# Side-chain edits at the interface of a minibinder with a DUF2004 protein

The binder covered a mixed surface of helices, strands and loops on a DUF2004 domain-containing protein from Acinetobacter. This surface included a largely hydrophobic patch, a group of charged side chains and the C-terminal end of the modelled chain. All structures and binding changes described here were computed predictions, and none was measured in the laboratory.

Target sequence: MNNTEQMQRLEQKARAAILSAYQRSADENQVRLYAEHHLEELESDYWLKNLGTATPQPLQVLTVLELSPHLDWTLEQDKNYRIDFTLPEEVTQYVLCVELDRDESLVGISMES

Starting minibinder, 69 residues: RAPIRIRSTQRDRDRAVVRFDLPGLGPAEQRFEFRPDGRLRTRGRPPRVNGRPVFLTPEEHERLAAALR

Computed backbone of the complex, before any changes:
């Protein structure tokens, strides 16, 4: 398996984990915290441009997450995988970080900067 | 809001912690990581005060990072 296929698989797993975590009813849900914070912080014009609505639901925010442009896969190879997602157009310093173990199982999701 | 006040910095190899006060709210800390290429990465969860997350502005975040330089 080459690095491109592994990176795509890890991204797919991370995106699935984000959506699953959003549905959980838990205190301090980091995925909901990320979505709700940015809904409050960013202007409606941003959401209209990126989602076609000025008033998106928190779940819709998650659909525009992209891999952080600063993600460095090579430095993480001997440790757990940490896949950082952020919002388009570099409008936030915060990432949503999905940590997977070497077996590619979910360790946790956290809002980080 | 009122400017944050830096209380201390602590660095151990590639990791660092800046402890500070959020005026009106209380003490908090922010973790940072240095990358192998020598660049400072400002990474860490939003600080918490009394169990609630507090989101720093980009300016506040940069001031904490500057305290490590």
């Amino acid at each position: 398996m080459n690095n491109t296929e592994q990176m795509q698989r890890l991204e797919q797993k991370a995106r699935a984990a984000i959506l699953s975590a959003y549905q959980r009813s838990a205190d301090e849900n980091q995925v909901r915290l990320y979505a709700e914070h940015h809904l409050e912080e960013l202007e409606s014009d941003y959401w209209l441009k990126n989602l076609g609505t000025a008033t998106p639901q928190p779940l819709q925010v998650l659909t525009v997450l992209e891999l952080s442009p600063h993600l460095d896969w090579t430095l993480e190879q001997d440790k757990n995988y940490r896949i950082d997602f952020t919002l388009p157009e570099e409008v936030t310093q915060y990432v949503l970080c999905v940590e997977l173990d070497r077996d590619e199982s979910l360790v946790g999701i956290s809002m980080e900067s | 809001r009122a400017p944050i006040r830096i209380r201390s910095t602590q660095r151990d190899r590639d990791r660092a912690v800046v402890r500070f006060d959020l005026p009106g709210l209380g003490p908090a800390e922010q973790r940072f990581e240095f990358r192998p290429d020598g660049r400072l990465r400002t990474r860490g969860r939003p600080p918490r005060v009394n169990g609630r997350p507090v989101f720093l502005t980009p300016e506040e975040h940069e001031r904490l990072a500057a305290a490590l330089r």

In the starting design, a binder loop lay across the hydrophobic patch. Its F55 rested against target L33, H37, Y94 and M111, while its P46 met target M111 and its P53 met target L33. Binder E33, R35 and R48 formed salt bridges with target R82, E76 and E28, respectively. This design served as the first running best.

## R48->Y and F55->S

The variant with R48->Y and F55->S scored below the starting design. Binder R48 had paired with target E28, and binder F55 had covered the hydrophobic patch. Tyrosine lacks the charge and serine the broad nonpolar surface, so either loss could have mattered. The variant could not be placed reliably, which left its new contacts unknown.

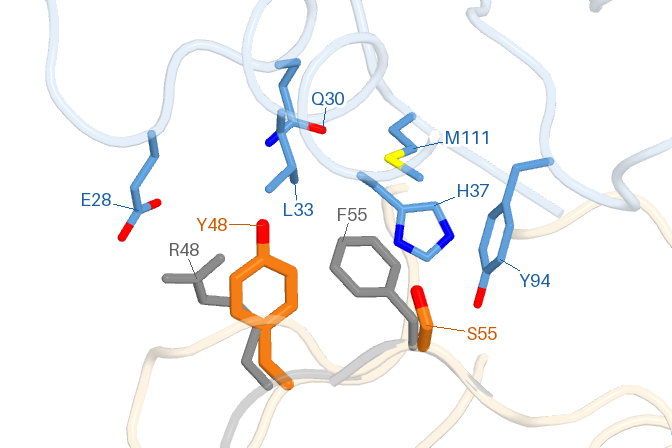
F55->S and R48->Y laid onto the earlier pose near target E28, L33, H37, Y94 and M111, with old side chains gray, new ones orange and target residues blue. In every panel, a dashed line is a polar contact in that particular model; the text goes by what most predictions agree on, which may be fewer bonds.

## P53->D and F55->E

Predicted binding was greatly reduced by P53->D with F55->E. Both original binder residues had leaned on target L33, and the phenylalanine also reached the rest of the patch. No dependable pose emerged, plausibly because carboxylates are costly to strip of water against a nonpolar surface.

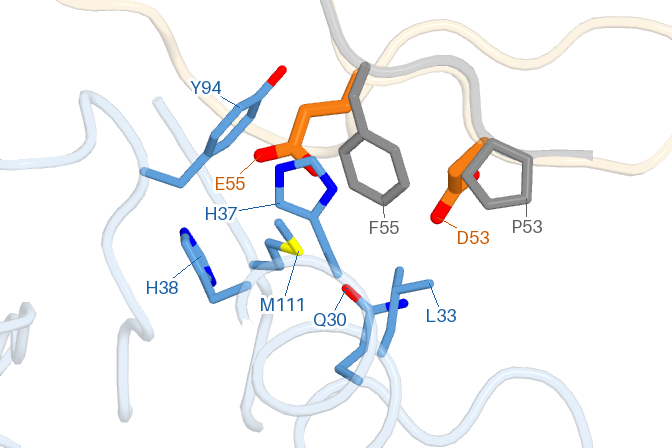
F55->E and P53->D laid onto the earlier pose, with target L33, H37, Y94 and M111.

## L40->I and P46->V

Together, L40->I and P46->V scored far above the starting design, and both were carried forward. Binder position 40, in the fourth strand, had no steady target contact before or after. Binder V46 kept the proline's contact with target M111 and added target L33, while binder R45 gained packing against target Q30. Replacing the rigid proline may have let the loop settle more closely, although the isoleucine could also have helped from within the binder.

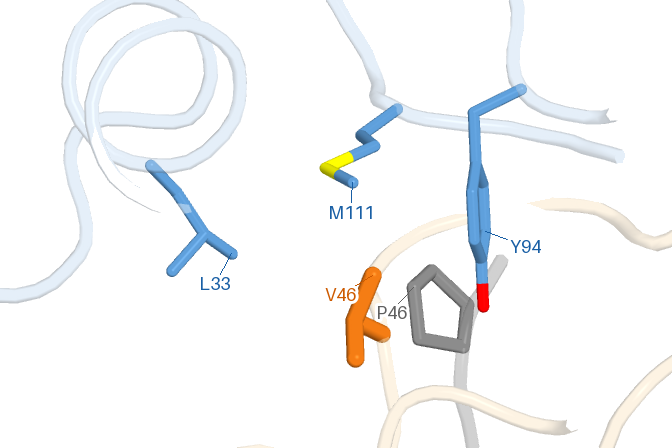
P46->V beside target L33, Y94 and M111.

## G44->A and F55->A

G44->A with F55->A was predicted to weaken binding greatly relative to the new running best. Binder G44 had made a backbone hydrogen bond to target E112. The variant adopted a different pose, in which binder A44 only grazed target L33 and binder A55 had no lasting contact. Losing the aromatic ring probably removed an anchor, and the added methyl group at position 44 may have disfavored a backbone shape that glycine allowed.

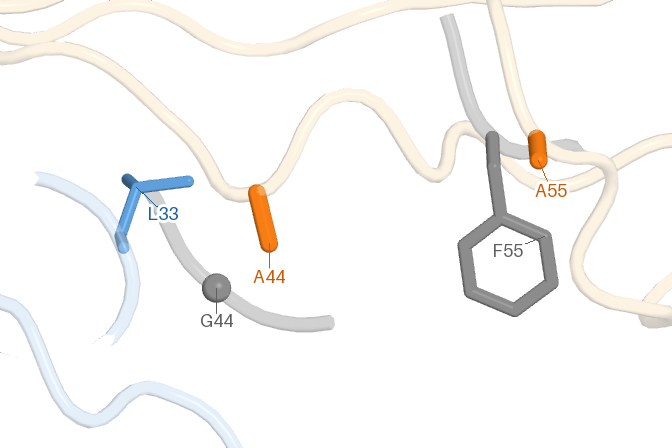
F55->A and G44->A near target L33, with the old binder laid onto the new pose.

## R35->M and R39->Q

The variant carrying R35->M and R39->Q scored far below the running best. Binder R35, in the third strand, had formed a salt bridge with target E76, whereas methionine merely brushed target R82. Binder position 39 lost its faint contacts with target H70 and L75, and binder P36 came away from target L75. The missing salt bridge was a likely cause, though the edits were not separated.

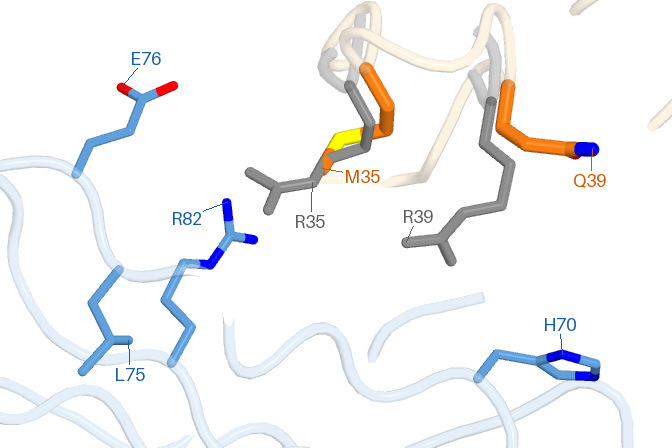
R35->M and R39->Q with target H70, L75, E76 and R82.

## R35->V and R45->H

Combining R35->V with R45->H sharply reduced predicted binding. In the running best, binder R35 paired with target E76, while binder R45 hydrogen-bonded to the backbone of target E28 and lay against target Q30. The shorter, largely uncharged replacements may have been unable to span these gaps, but the variant's placement was too uncertain to tell.

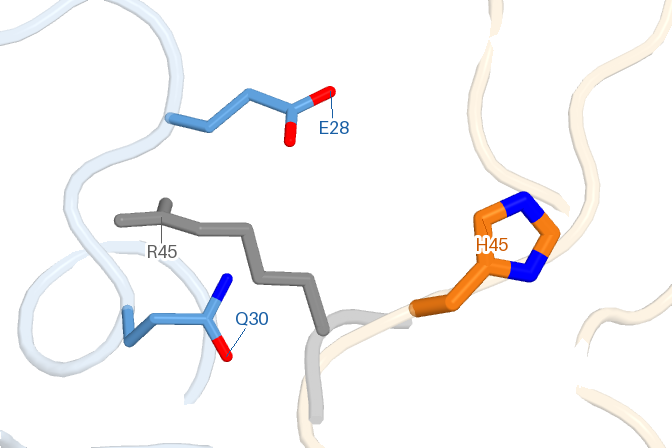
R45->H with target E28 and Q30.

## R45->D and H61->R

Predicted binding was improved by R45->D with H61->R, and this variant became the running best. Binder D45 formed a hydrogen bond to target Q30 in place of the arginine's contacts, although it sat near the like charge of target E28. In the binder's helix, H61 had packed against and hydrogen-bonded to target S113, and the new arginine bonded to that residue's backbone.

Binder V46 also lost its contact with target L33, and binder L56 its backbone hydrogen bond to target Y94. The new bonds may have outweighed these costs, but the contacts did not clearly explain the gain.

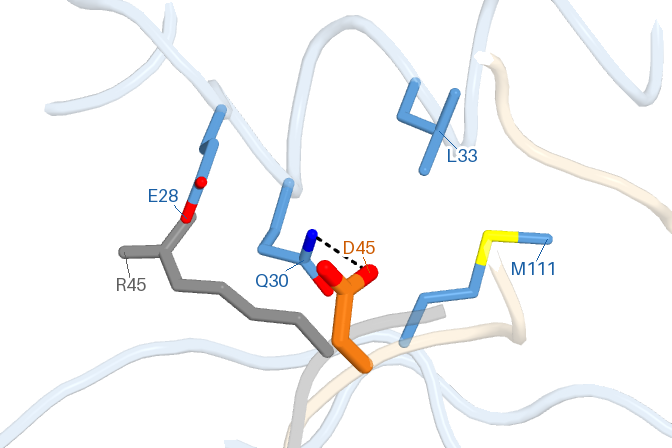
R45->D with target E28, Q30, L33 and M111.

## R35->H and P58->I

With R35->H and P58->I, the design scored below the updated running best. Binder I58 packed against target Q93 as the proline had, but binder H35 made no steady contact, leaving the bridge to target E76 broken. Contacts from binder D37 to target L75 and from binder G44 to target E112 also disappeared. These changes suggested position 35 as the likelier source of the decline.

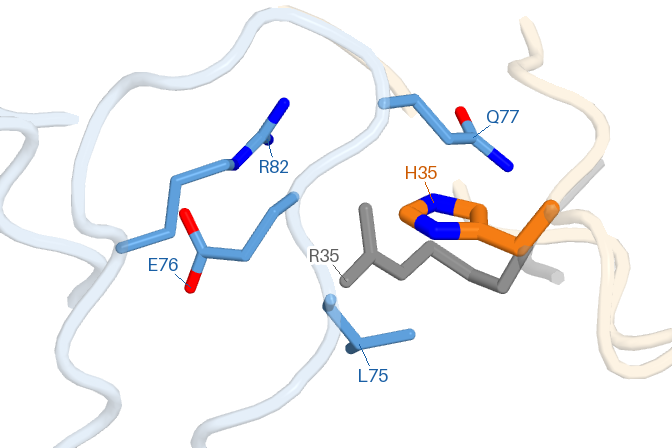
R35->H with target L75, E76, Q77 and R82.

## E33->L and F55->D

E33->L and F55->D were together predicted to weaken binding severely. Binder E33 had paired with target R82, and binder F55 had occupied the hydrophobic patch. No reliable pose was found. A reasonable inference was that both sites were now mismatched, with a nonpolar side chain offered to a charge and a charge offered to a nonpolar surface.

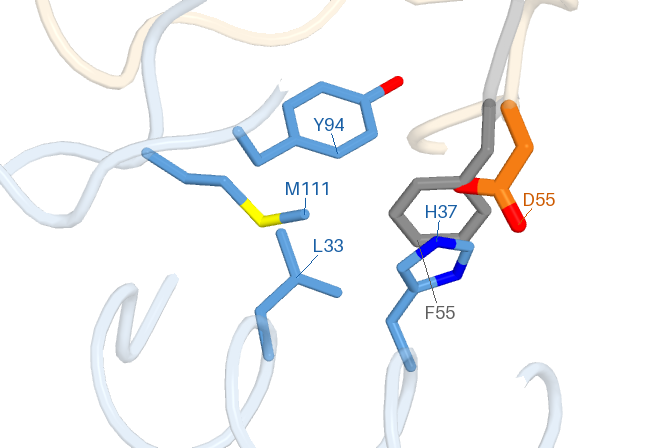
F55->D laid onto the earlier pose, with target L33, H37, Y94 and M111.

## V46->N and P53->D

The pair V46->N and P53->D scored far below the running best. Binder V46 and P53 had rested on target M111 and L33, respectively, and neither polar replacement held a contact. The pose shifted, separating binder D37 from target L75 and breaking the bond from binder G44 to target E112. The patch therefore seemed to favor nonpolar partners beyond the phenylalanine alone.

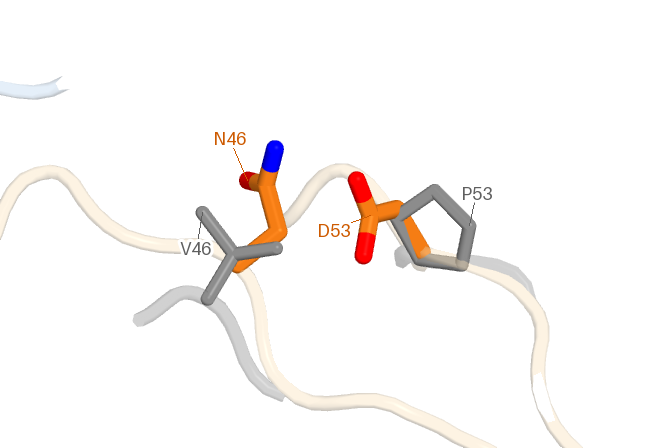
V46->N and P53->D, with the old binder laid onto the new pose and no target residue near enough to be drawn.

## T42->F and G44->A

A large reduction in predicted binding followed T42->F with G44->A. Binder T42 and G44 had held the end of the target chain through hydrogen bonds to S113 and E112. In the variant's different pose, binder F42 lay against target Y94 and M111 and made backbone hydrogen bonds to target Q30 and M111, while binder A44 met target E28 and Q30. These new contacts apparently did not make up for the original arrangement.

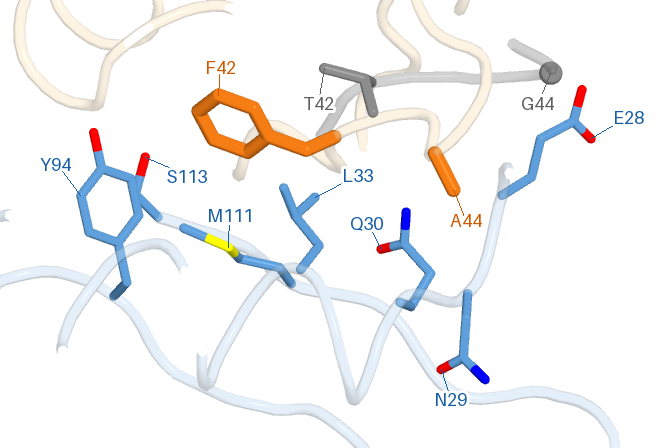
T42->F and G44->A near target E28, Q30, Y94, M111 and S113, with the old binder laid onto the new pose.

## V46->P and R48->E

V46->P with R48->E scored below the running best. The restored binder proline touched target L33 as well as M111, so reaching L33 did not by itself ensure a gain. Binder R48 had by now only skimmed target E28, Q30 and L33, and the glutamate made no steady contact, perhaps repelled by target E28. Binder D45 gained packing on target Q30 and moved clear of target E28, but binder R35 lost target E76 and binder D37 lost target L75. Either edit could have caused these more distant losses.

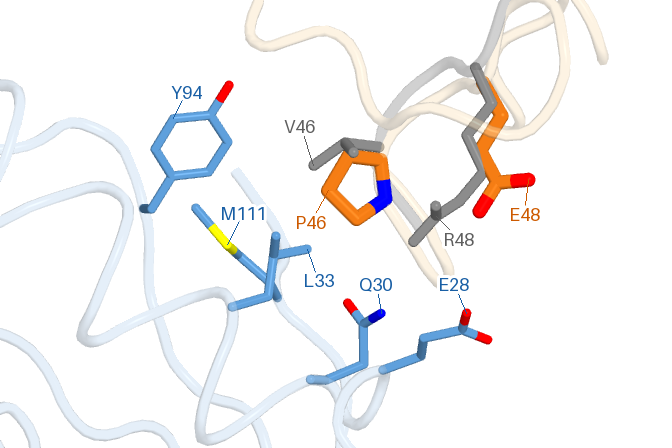
V46->P and R48->E with target E28, Q30, L33, Y94 and M111.

## R35->F and R41->Y

Predicted binding was much reduced by R35->F with R41->Y. Binder R41, in the fourth strand, had formed salt bridges with target D84 and E112, whereas tyrosine only packed against E112. Binder F35 lay against target R82 instead of pairing with target E76.

Elsewhere, binder T42, R43 and G44 gained polar contacts with target S113, E99 and Q30, respectively, while binder E33, D37 and G44 lost their contacts with target R82, L75 and E112. Aromatic packing appeared to be a poor substitute for the original charge network.

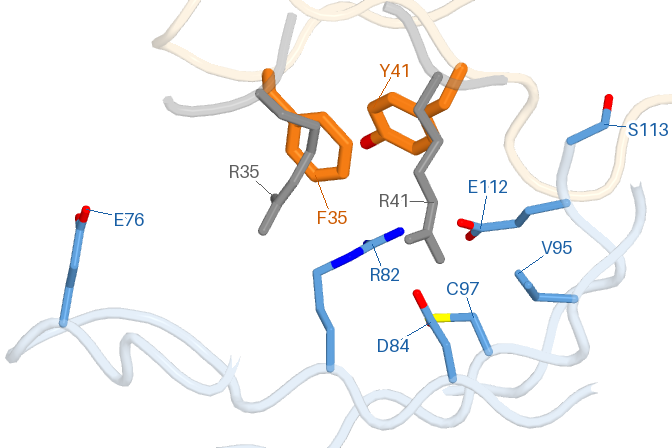
R41->Y and R35->F with target E76, R82, D84 and E112.

## R41->K and D45->H

The variant with R41->K and D45->H scored far below the running best. It had no trustworthy pose, so the fate of the bridges from binder position 41 to target D84 and E112 was unknown. Lysine kept the charge but lacked arginine's broad guanidinium group, which may have been needed to engage both carboxylates. Replacing binder D45, the hydrogen-bond partner of target Q30, could equally have contributed.

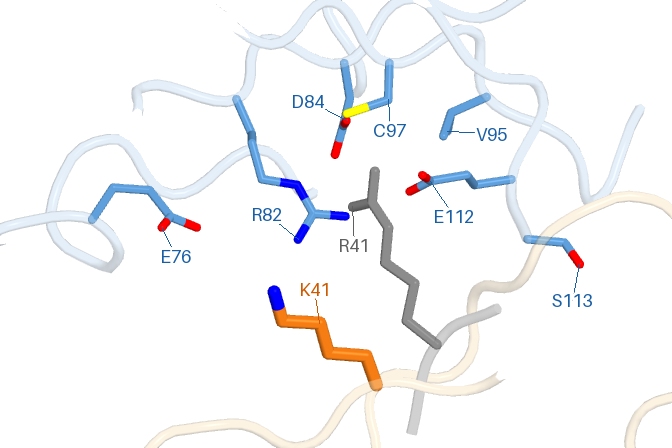
R41->K laid onto the earlier pose, with target R82, D84 and E112.

## E33->R and R35->K

E33->R with R35->K was predicted to weaken binding greatly. Binder E33 and R35 had presented complementary charges to target R82 and E76. Reversing the first probably set one arginine against another, and lysine may have reproduced the second bridge poorly. The variant's position was too uncertain to confirm either idea.

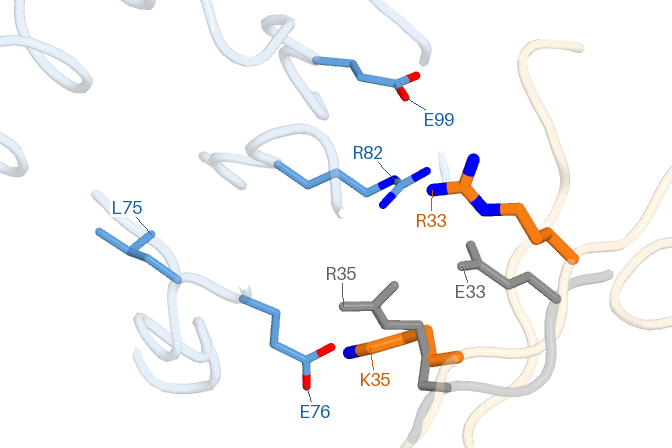
R35->K and E33->R with target L75, E76, R82 and E99.

## R43->K and T57->S

Predicted binding was essentially unchanged by R43->K with T57->S, and the running best was retained. Binder K43 remained near the like charge of target R82, and binder S57 touched target Q93 as lightly as the threonine had. These conservative loop edits were probably tolerated because neither original side chain supplied a substantial favorable contact.

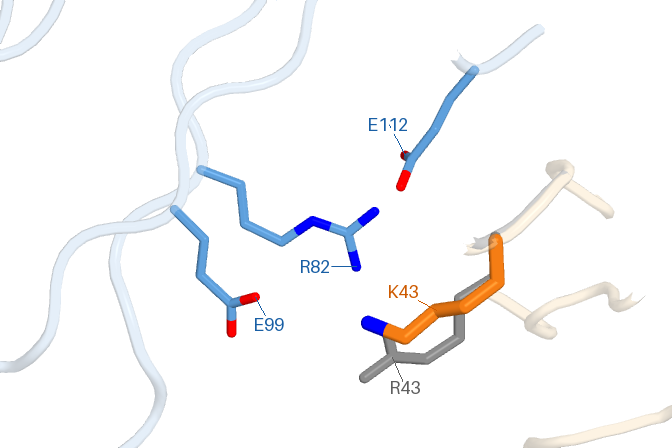
R43->K with target R82, E99 and E112.

## The final design and the preferences of the target

The best design overall carried L40->I, P46->V, R45->D and H61->R. It scored far above the starting design, and its interface was predicted with confidence.

Final sequence: RAPIRIRSTQRDRDRAVVRFDLPGLGPAEQRFEFRPDGRIRTRGDVPRVNGRPVFLTPEERERLAAALR

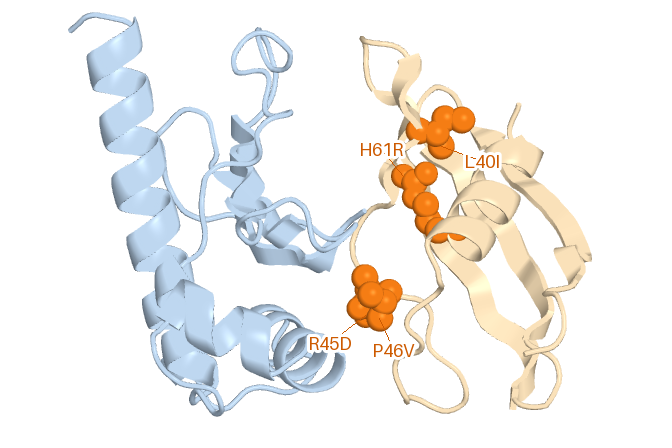
The whole final complex, with the target pale blue, the binder pale orange and the side chains that differ from the start shown as orange spheres.

The predictions favored a nonpolar binder loop over target L33, H37, Y94 and M111, with phenylalanine at binder position 55 flanked by V46 and P53. On the charged surface, they favored an acid at binder position 33 for target R82, arginine at 35 for target E76, and arginine at 41 for target D84 and E112. At the end of the target chain, they favored hydrogen bonds from binder T42, G44 and R61, with binder D45 bonding to target Q30 nearby. Binder positions 43 and 57 accepted conservative edits.

The predictions argued against small or acidic residues at binder position 55, polar ones at 46 and 53, and added bulk at 42 and 44. They also disfavored every tested replacement of binder E33, R35 or R41, including lysine for arginine. Because all edits came in pairs, these preferences remained inferences, best supported at F55 and R35, where predicted binding fell across several different replacements and accompanying edits.